User: The target is an XRE family transcriptional regulator from Nonomuraea, possibly just one domain. How does the starting nanobody sit on it?

Target: MAHNVKLRRDEFADQAAALGLDSQSAQARAIGVHVSIHNRVITGKTKDLSGPYVIGILRLLGDDTVREQIEALFDVDEQVAS

Starting nanobody: QVQLQESGGGLVQAGGSLRLSCAASGSFSNILAMGWYRQAPGKQRELVAHSYINGYIDYADSVKGRFTISRDNAKNTVYLQMNSLKPEDTAVYYCNAVVNEYGFDLAEYWGQGTQVTVSS

The predicted pose of the binder on its target:
């Protein structure tokens, strides 16, 4: 079984562009993580993805079924209040 | 497929307010993002505001504090409340929606645009 999860960075870039998320800062805010965390992922400088990062990606890009299961199985706190 | 219908544009004096609406209709599973872009004569199209399904909202710096985007998911409708309007807000405003079709297959849709004109 695979022990590490990597972001397919080209695929993410395509989807982020389709969403109008044109900067690393906007992408990080939409995912719900610090921009430094996101930068290390997209520049290939992180070994493993954290749970909050993966959850943030799936809450942003997943379908309704994926989001429903996340909310059912995990306590996910908002990182930034508006 | 998805159709977007904008309404609410028009002519207004500087300092005034307008509210834009955009309703999505057609066949879709979910809409990941809805929002507004604008294009002034001789300028590039630019983001105004985008509301994402996870609750994130992205505003252009030039409209922060003056414009408020909101979303009614039951009606698949997005609204843009535009206050303290300035002549530089004059543009055609386009509704935009990004739909997750199936298995992360994103499709982008655009409205036909509504003219907003702010007179000095």
């Amino acid at each position: 079984m695979a022990h590490n999860v990597k972001l397919r960075r080209d695929e993410f870039a395509d989807q982020a562009a389709a969403l109008g998320l044109d900067s690393q800062s906007a992408q990080a805010r939409a995912i719900g993580v610090h921009v430094s965390i996101h930068n290390r992922v997209i520049t290939g400088k992180t070994k493993d993805l954290s749970g909050p990062y993966v959850i943030g990606i799936l809450r942003l890009l997943g379908d309704d079924t994926v989001r429903e299961q996340i909310e059912a199985l995990f306590d996910v706190d908002e990182q930034v209040a508006s | 497929q998805v159709q977007l219908q904008e309404s609410g544009g028009g002519l207004v004096q500087a300092g005034g307010s307008l509210r834009l609406s955009c309703a999505a209709s057609g066949s879709f599973s979910n809409i990941l993002a809805m929002g507004w872009y604008r294009q002034a004569p001789g300028k590039q199209r630019e983001l105004v505001a985008h509301s994402y399904i996870n609750g994130y909202i992205d505003y252009a710096d030039s409209v922060k504090g003056r414009f408020t985007i909101s979303r009614d998911n039951a009606k698949n409708t997005v609204y843009l409340q535009m206050n303290s309007l300035k002549p530089e807000d004059t543009a055609v405003y386009y509704c935009n929606a990004v739909v997750n079709e199936y298995g992360f297959d994103l499709a982008e849709y655009w409205g036909q645009g509504t003219q907003v004109t702010v007179s000095s």

Advisor: Its CDR2 loop covers target Leu19, Leu21, Arg29, Ala30 and Leu60. CDR1 meets target Leu61 and Asp64, while CDR3 lies against target Gln15, Leu19 and Leu61. Numbering runs sequentially along each chain. All structures and outcomes here are computed predictions, with nothing measured in a lab.

User: What does Ser29Arg+Tyr56Thr do in the first trial?

Advisor: Binder Ser29 grazes target Asp64, while Tyr56 hydrogen-bonds to target Arg29 and rests against it and Ala30. The pair is predicted to bind far worse than the parent sequence, meaning the best design so far. No reliable pose emerges. Losing the aromatic ring may be responsible, but neither substitution is isolated.

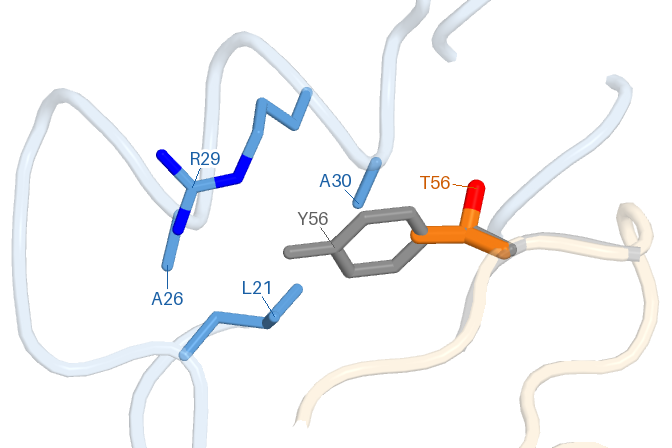
Tyr56Thr overlaid on the parent pose near target Arg29 and Ala30, with the old side chain gray, the new orange and target residues blue. These views use one predicted model apiece and draw its polar contacts as dashes; only those that persist from model to model count as bonds in the text.

User: And Tyr52Asp?

Advisor: Tyr52 nestles among target Leu19, Leu21 and Leu60, hydrogen-bonding to the Leu19 backbone. With aspartate, the nanobody is predicted to bind far worse, and its placement is uncertain. A short, charged side chain probably suits this greasy patch poorly.

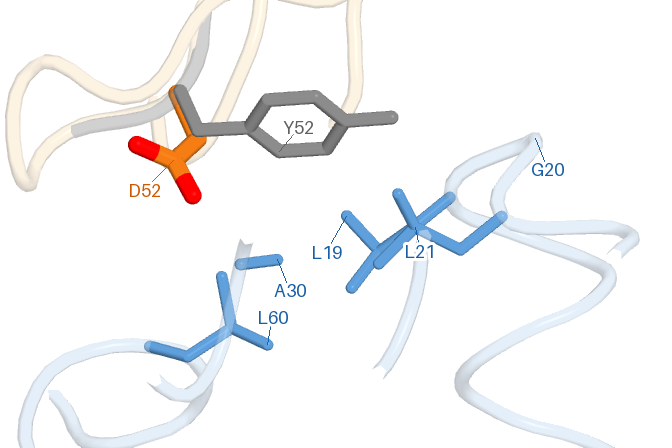
Tyr52Asp overlaid on the parent pose near target Leu19, Leu21 and Leu60.

User: What about Asn30Ser?

Advisor: Asn30 touches and hydrogen-bonds to target Asp64. This variant is predicted to bind about as well, so the parent sequence stays. Serine bonds to target Arg67 instead, perhaps an even trade.

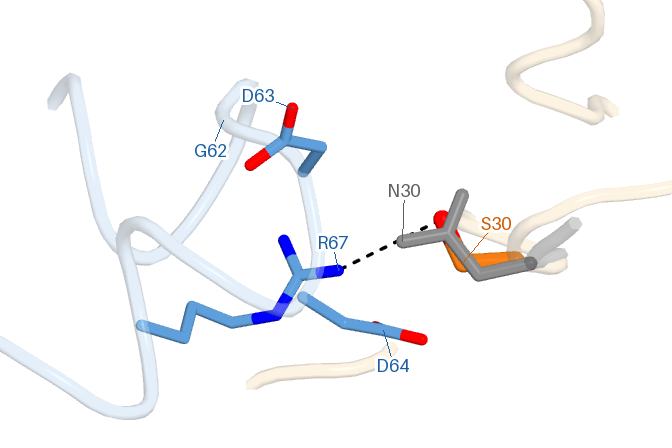
Asn30Ser beside target Asp64 and Arg67.

User: How does Leu106His fare?

Advisor: Leu106 leans on target Gln15. The histidine version is predicted to bind worse. Without a dependable pose, contacts cannot explain why.

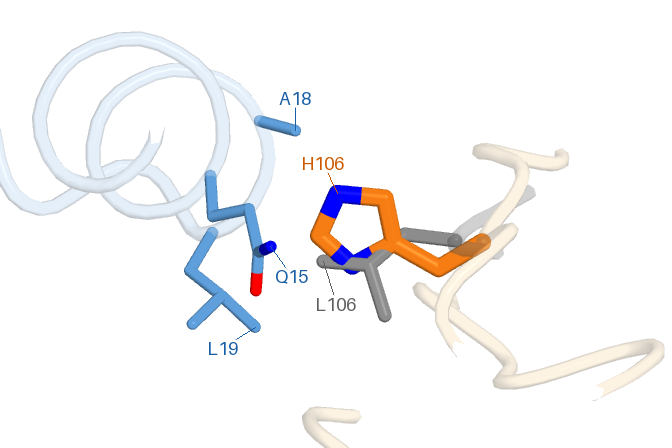
Leu106His near target Gln15, Ala18 and Leu19.

User: And Phe104Leu?

Advisor: Phe104 lies against target Leu61 and Gly62. Predicted binding is essentially unchanged. Leucine only brushes target Gln15 and Leu61, suggesting that the ring's packing contributes little.

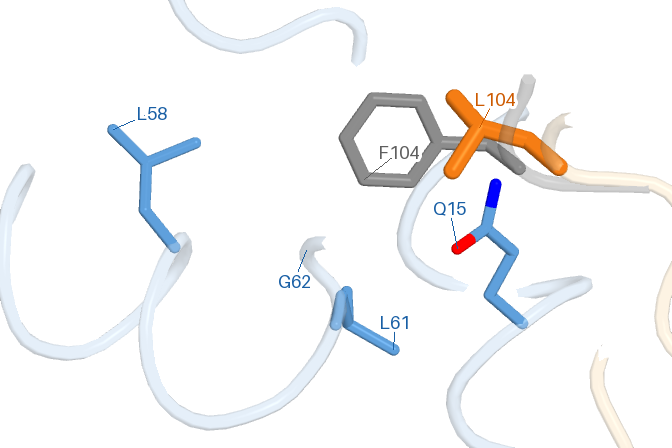
Phe104Leu near target Gln15, Leu61 and Gly62.

User: What happens with Val98Arg?

Advisor: Val98, in CDR3, contacts target Leu19. The variant is predicted to bind better and becomes the parent sequence. Arginine keeps that contact and hydrogen-bonds to the target's Ala18 backbone, probably because its long stem can pack while its tip reaches a carbonyl. Binder Leu106 gains contact with target Ala18, although binder His50 loses its bond to target Leu19, and Asn30 and Phe104 shed some packing.

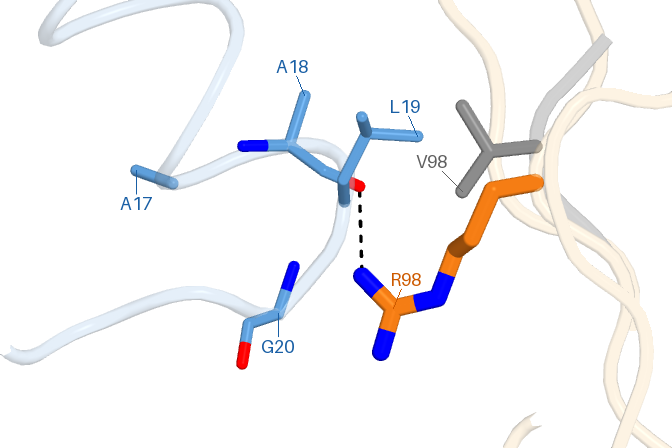
Val98Arg beside target Ala18 and Leu19.

User: And Asn100Lys?

Advisor: Asn100, also in CDR3, has no consistent target partner. With lysine, the design is predicted to bind better, and the substitution is carried forward. Lys100 forms a salt bridge with target Asp63 and a hydrogen bond to the target's Leu61 backbone, while binder Leu32 settles against Leu61. Added reach and positive charge likely explain the gain.

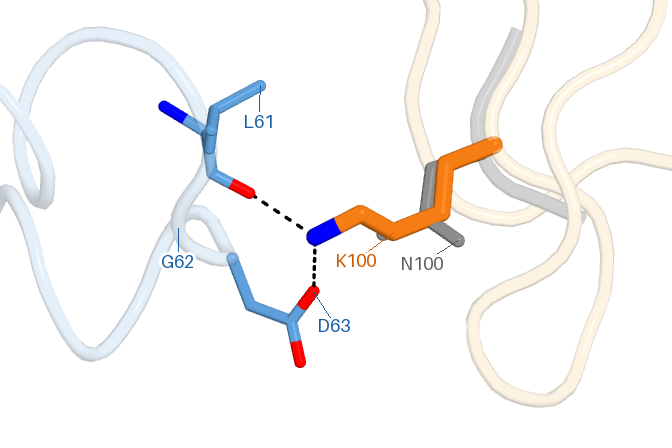
Asn100Lys beside target Leu61 and Asp63.

User: What about Asn30His+Tyr52Ser?

Advisor: Asn30 bonds to target Asp64, and Tyr52 occupies the target's leucine patch. This pair is predicted to bind far worse, with no trustworthy pose. Removing the ring is a plausible cause, given Tyr52Asp, though histidine may contribute.

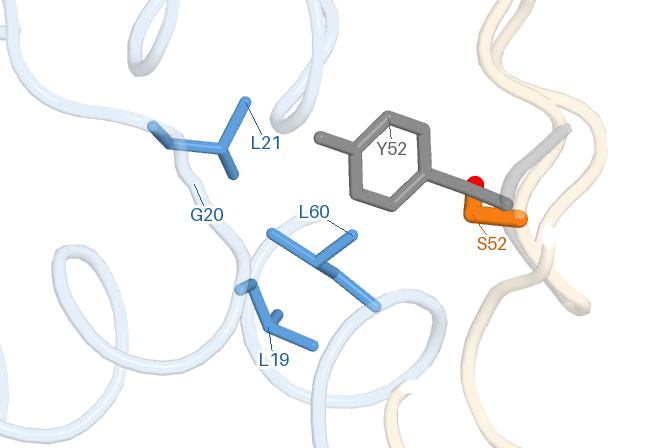
Tyr52Ser overlaid on the parent pose near target Leu19, Leu21 and Leu60.

User: And Ile53Thr+Asn54Leu?

Advisor: In CDR2, Ile53 touches target Arg67. Asn54 hydrogen-bonds to the target's Ala30 backbone, bonds through its own backbone to target Arg59, and lies against Arg59 and Leu60. The variant is predicted to bind far worse and cannot be placed confidently. Leucine lacks asparagine's bonding groups and threonine offers less nonpolar surface, so either could matter.

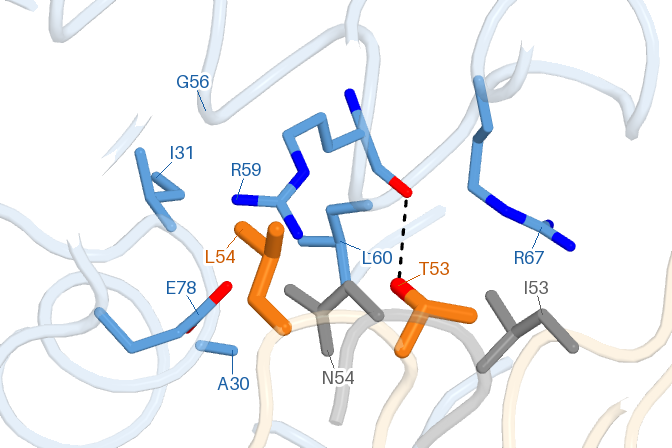
Ile53Thr+Asn54Leu near target Ala30, Arg59, Leu60 and Arg67.

User: What does Ser29Arg+Ala33Leu do?

Advisor: In CDR1, Ser29 now has no stable contact, and Ala33 just skims target Leu19. The combination is predicted to bind better and becomes the parent sequence. Binder Arg29 forms a salt bridge with target Glu68, and Leu33 packs against target Leu19. Among other shifts, the binder's Asn30 backbone bonds to target Asp64, and Phe104 replaces Leu106 against target Gln15. Charge pairing, fuller packing or both may help. This also casts suspicion on Tyr56Thr in the first trial.

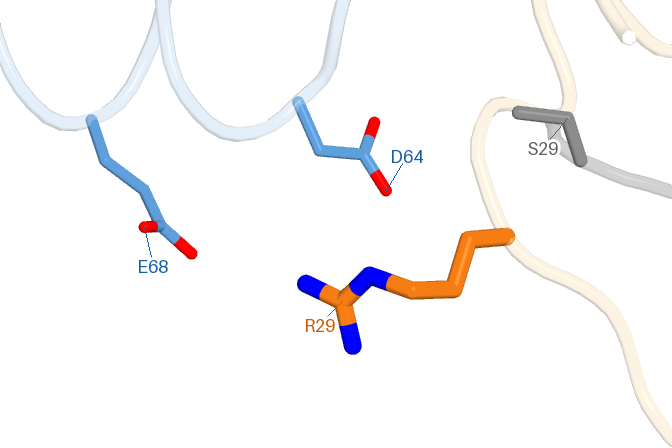
Ser29Arg near target Asp64 and Glu68.

User: How about Leu33Val+Lys100Leu?

Advisor: Leu33 touches target Leu19, while Lys100 engages target Leu61 and Asp63. The resulting design is predicted to bind far worse. Valine still reaches Leu19, but Leu100 loses both polar links and merely grazes Asp63. That loss seems the likelier cause, although the substitutions are not separated.

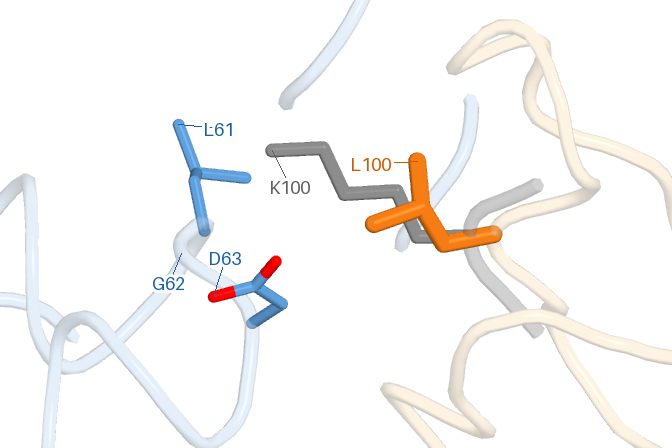
Lys100Leu beside target Leu61 and Asp63.

User: What does Asn30Ser do on this parent sequence?

Advisor: Asn30 now touches target Asp63 and makes backbone-mediated hydrogen bonds with target Asp64. Again the variant is predicted to bind about as well. Serine bonds to Asp64's backbone and side chain, apparently an adequate replacement.

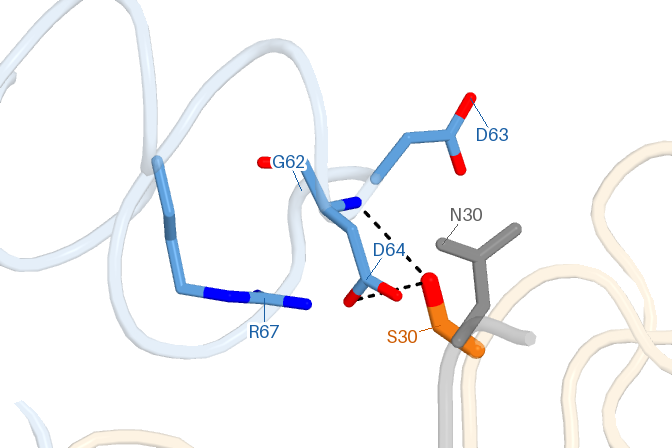
Asn30Ser beside target Asp63 and Asp64.

User: And Asp105Glu?

Advisor: Asp105, in CDR3, makes no lasting target contact. Predicted binding stays about level. Glutamate finds no partner either, which probably explains the indifference.

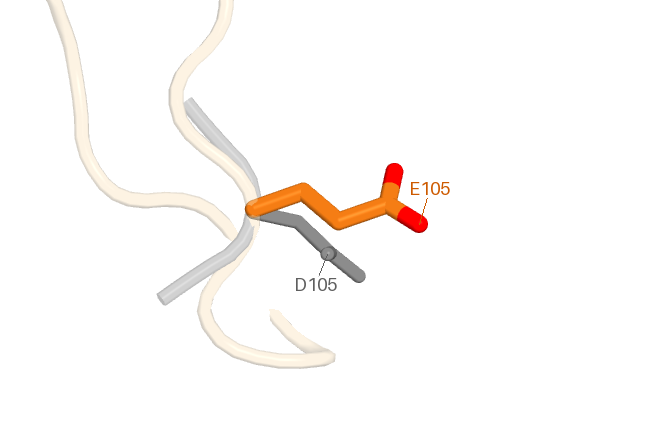
Asp105Glu, with no target residue near enough to draw.

User: What about Leu32Phe?

Advisor: Leu32 rests on target Leu61. With phenylalanine, the nanobody is predicted to bind far worse. The ring touches target Leu61 and Gly62, but binder Asn30 loses its backbone bond to target Asp64. Extra bulk may displace CDR1, so touching more residues need not mean fitting better.

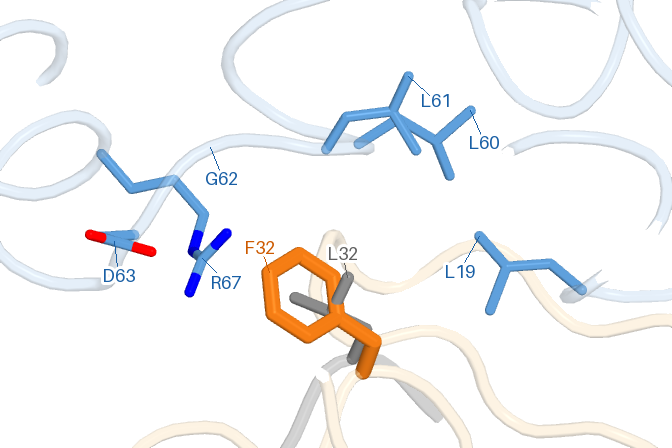
Leu32Phe near target Leu61 and Gly62.

User: And Arg98Phe?

Advisor: Arg98 bonds to the target's Ala18 backbone. This variant is predicted to bind far worse. Phenylalanine lies against target Ala18 and Leu19 but cannot donate that hydrogen bond, and binder Asn30 loses its bonds to target Asp64. Packing alone seems a poor substitute here.

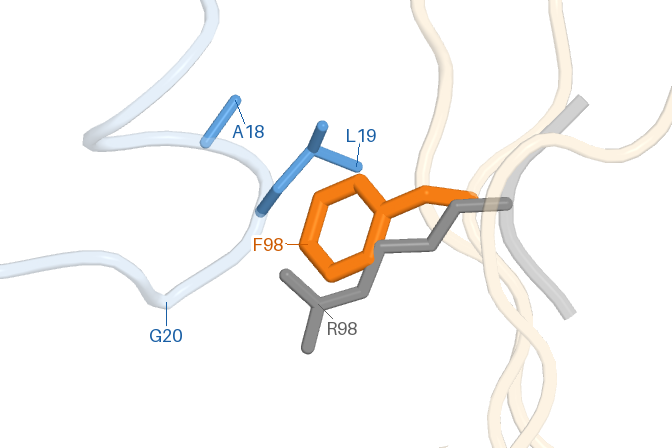
Arg98Phe beside target Ala18 and Leu19.

User: How does Tyr52Asp fare on the current parent sequence?

Advisor: Tyr52 still meets the three target leucines and bonds to Leu19's backbone. Once more the variant is predicted to bind far worse, without a credible pose. The contacts added elsewhere apparently cannot compensate for this tyrosine.

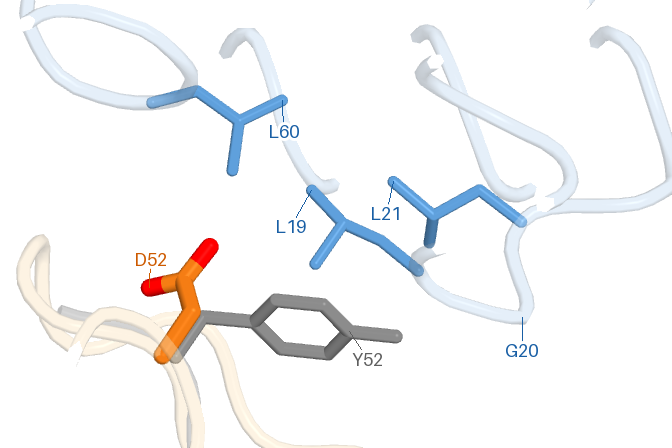
Tyr52Asp overlaid on the parent pose near target Leu19, Leu21 and Leu60.

User: And Arg98Ile+Lys100Ser?

Advisor: Arg98 bonds to target Ala18, and Lys100 to target Leu61 and Asp63. Replacing both gives a design predicted to bind far worse, with its position unresolved. The shorter, uncharged side chains probably cannot maintain those links, though each one's share is unknown.

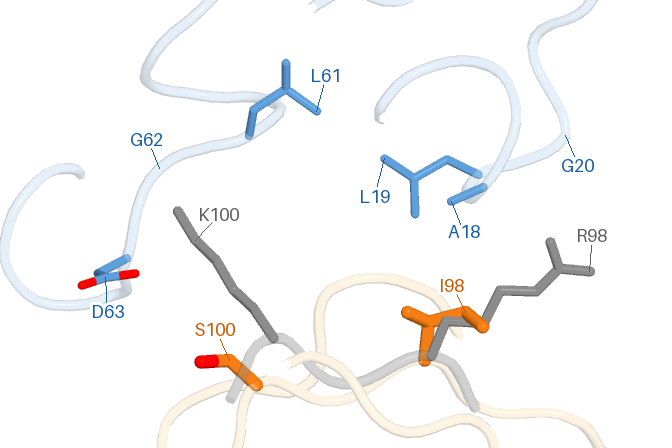
Arg98Ile+Lys100Ser overlaid on the parent pose near target Ala18, Leu61 and Asp63.

User: What about Lys100Tyr?

Advisor: Lys100 links the target's Leu61 backbone and Asp63. The tyrosine version is predicted to bind worse. It keeps the Leu61 hydrogen bond and adds one to target Gln15, but loses the salt bridge, and binder Asn30 loses its bonds to target Asp64. Positive charge at position 100 seems valuable, even though binder Arg29 now pairs with Asp63.

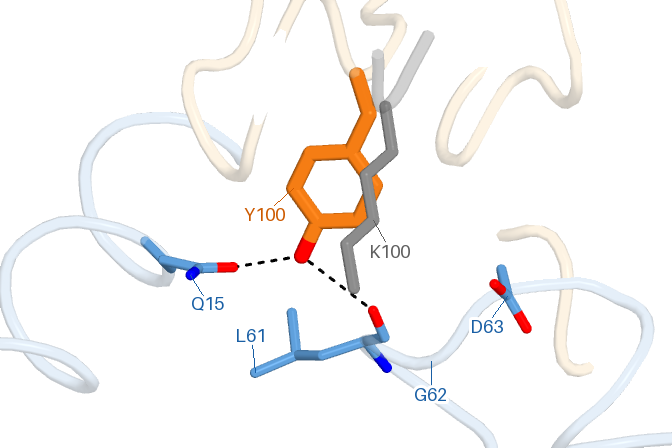
Lys100Tyr near target Gln15, Leu61 and Asp63.

User: And Asn30Ser+Asp58Glu?

Advisor: Asn30 contacts target Asp63 and Asp64, while binder Asp58 has no regular partner. The pair is predicted to bind much like the parent sequence, which stays. Serine hydrogen-bonds to target Asp64 and Arg67, and glutamate only brushes target Leu21 and Ala26, probably too lightly to matter.

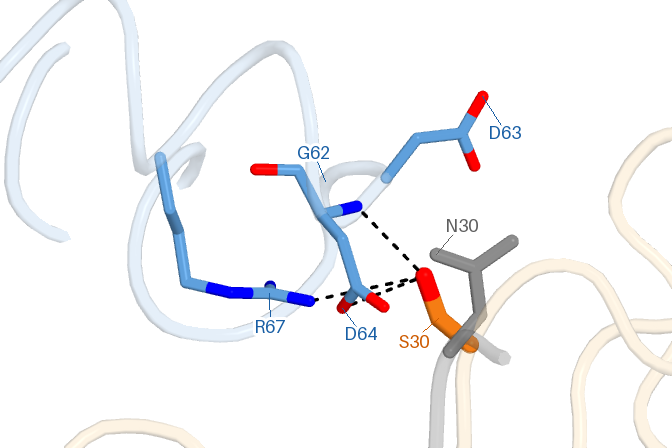
Asn30Ser beside target Asp64 and Arg67.

User: Which design comes out best overall?

Advisor: The one carrying Ser29Arg+Ala33Leu+Val98Arg+Asn100Lys. It is predicted to bind far better than the start, with a confidently modelled interface.

Its sequence: QVQLQESGGGLVQAGGSLRLSCAASGSFRNILLMGWYRQAPGKQRELVAHSYINGYIDYADSVKGRFTISRDNAKNTVYLQMNSLKPEDTAVYYCNARVKEYGFDLAEYWGQGTQVTVSS

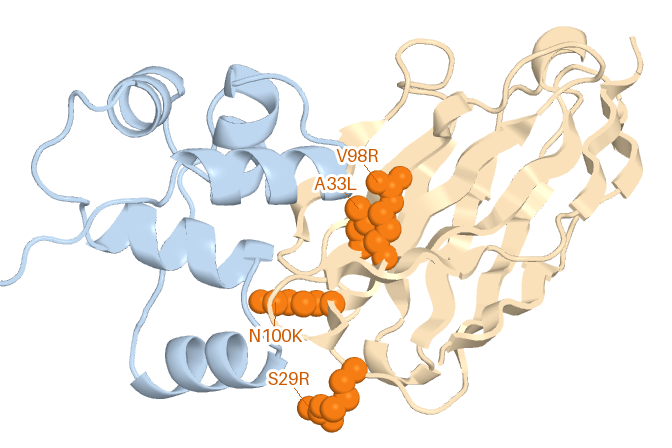
The whole complex, with the target pale blue, the binder pale orange and side chains differing from the start as orange spheres.

User: What does this target want from a binder?

Advisor: The predictions favor a hydrophobic center with polar links around it. Binder Tyr52 covers target Leu19, Leu21 and Leu60 while bonding to the backbone, and binder Leu32 fits against target Leu61. Long, positive side chains are favored in CDR3, with Arg98 reaching the target's Ala18 backbone and Lys100 reaching target Leu61 and Asp63. Binder Arg29, Leu33, Ile53, Asn54 and Tyr56 also look worth keeping, though their evidence comes from paired substitutions.

The binder tolerates serine at 30, glutamate at 58 or 105, and leucine at 104. The predictions argue against small polar residues at 52, phenylalanine at 32, histidine at 106, and giving up the positive side chains at 98 or 100.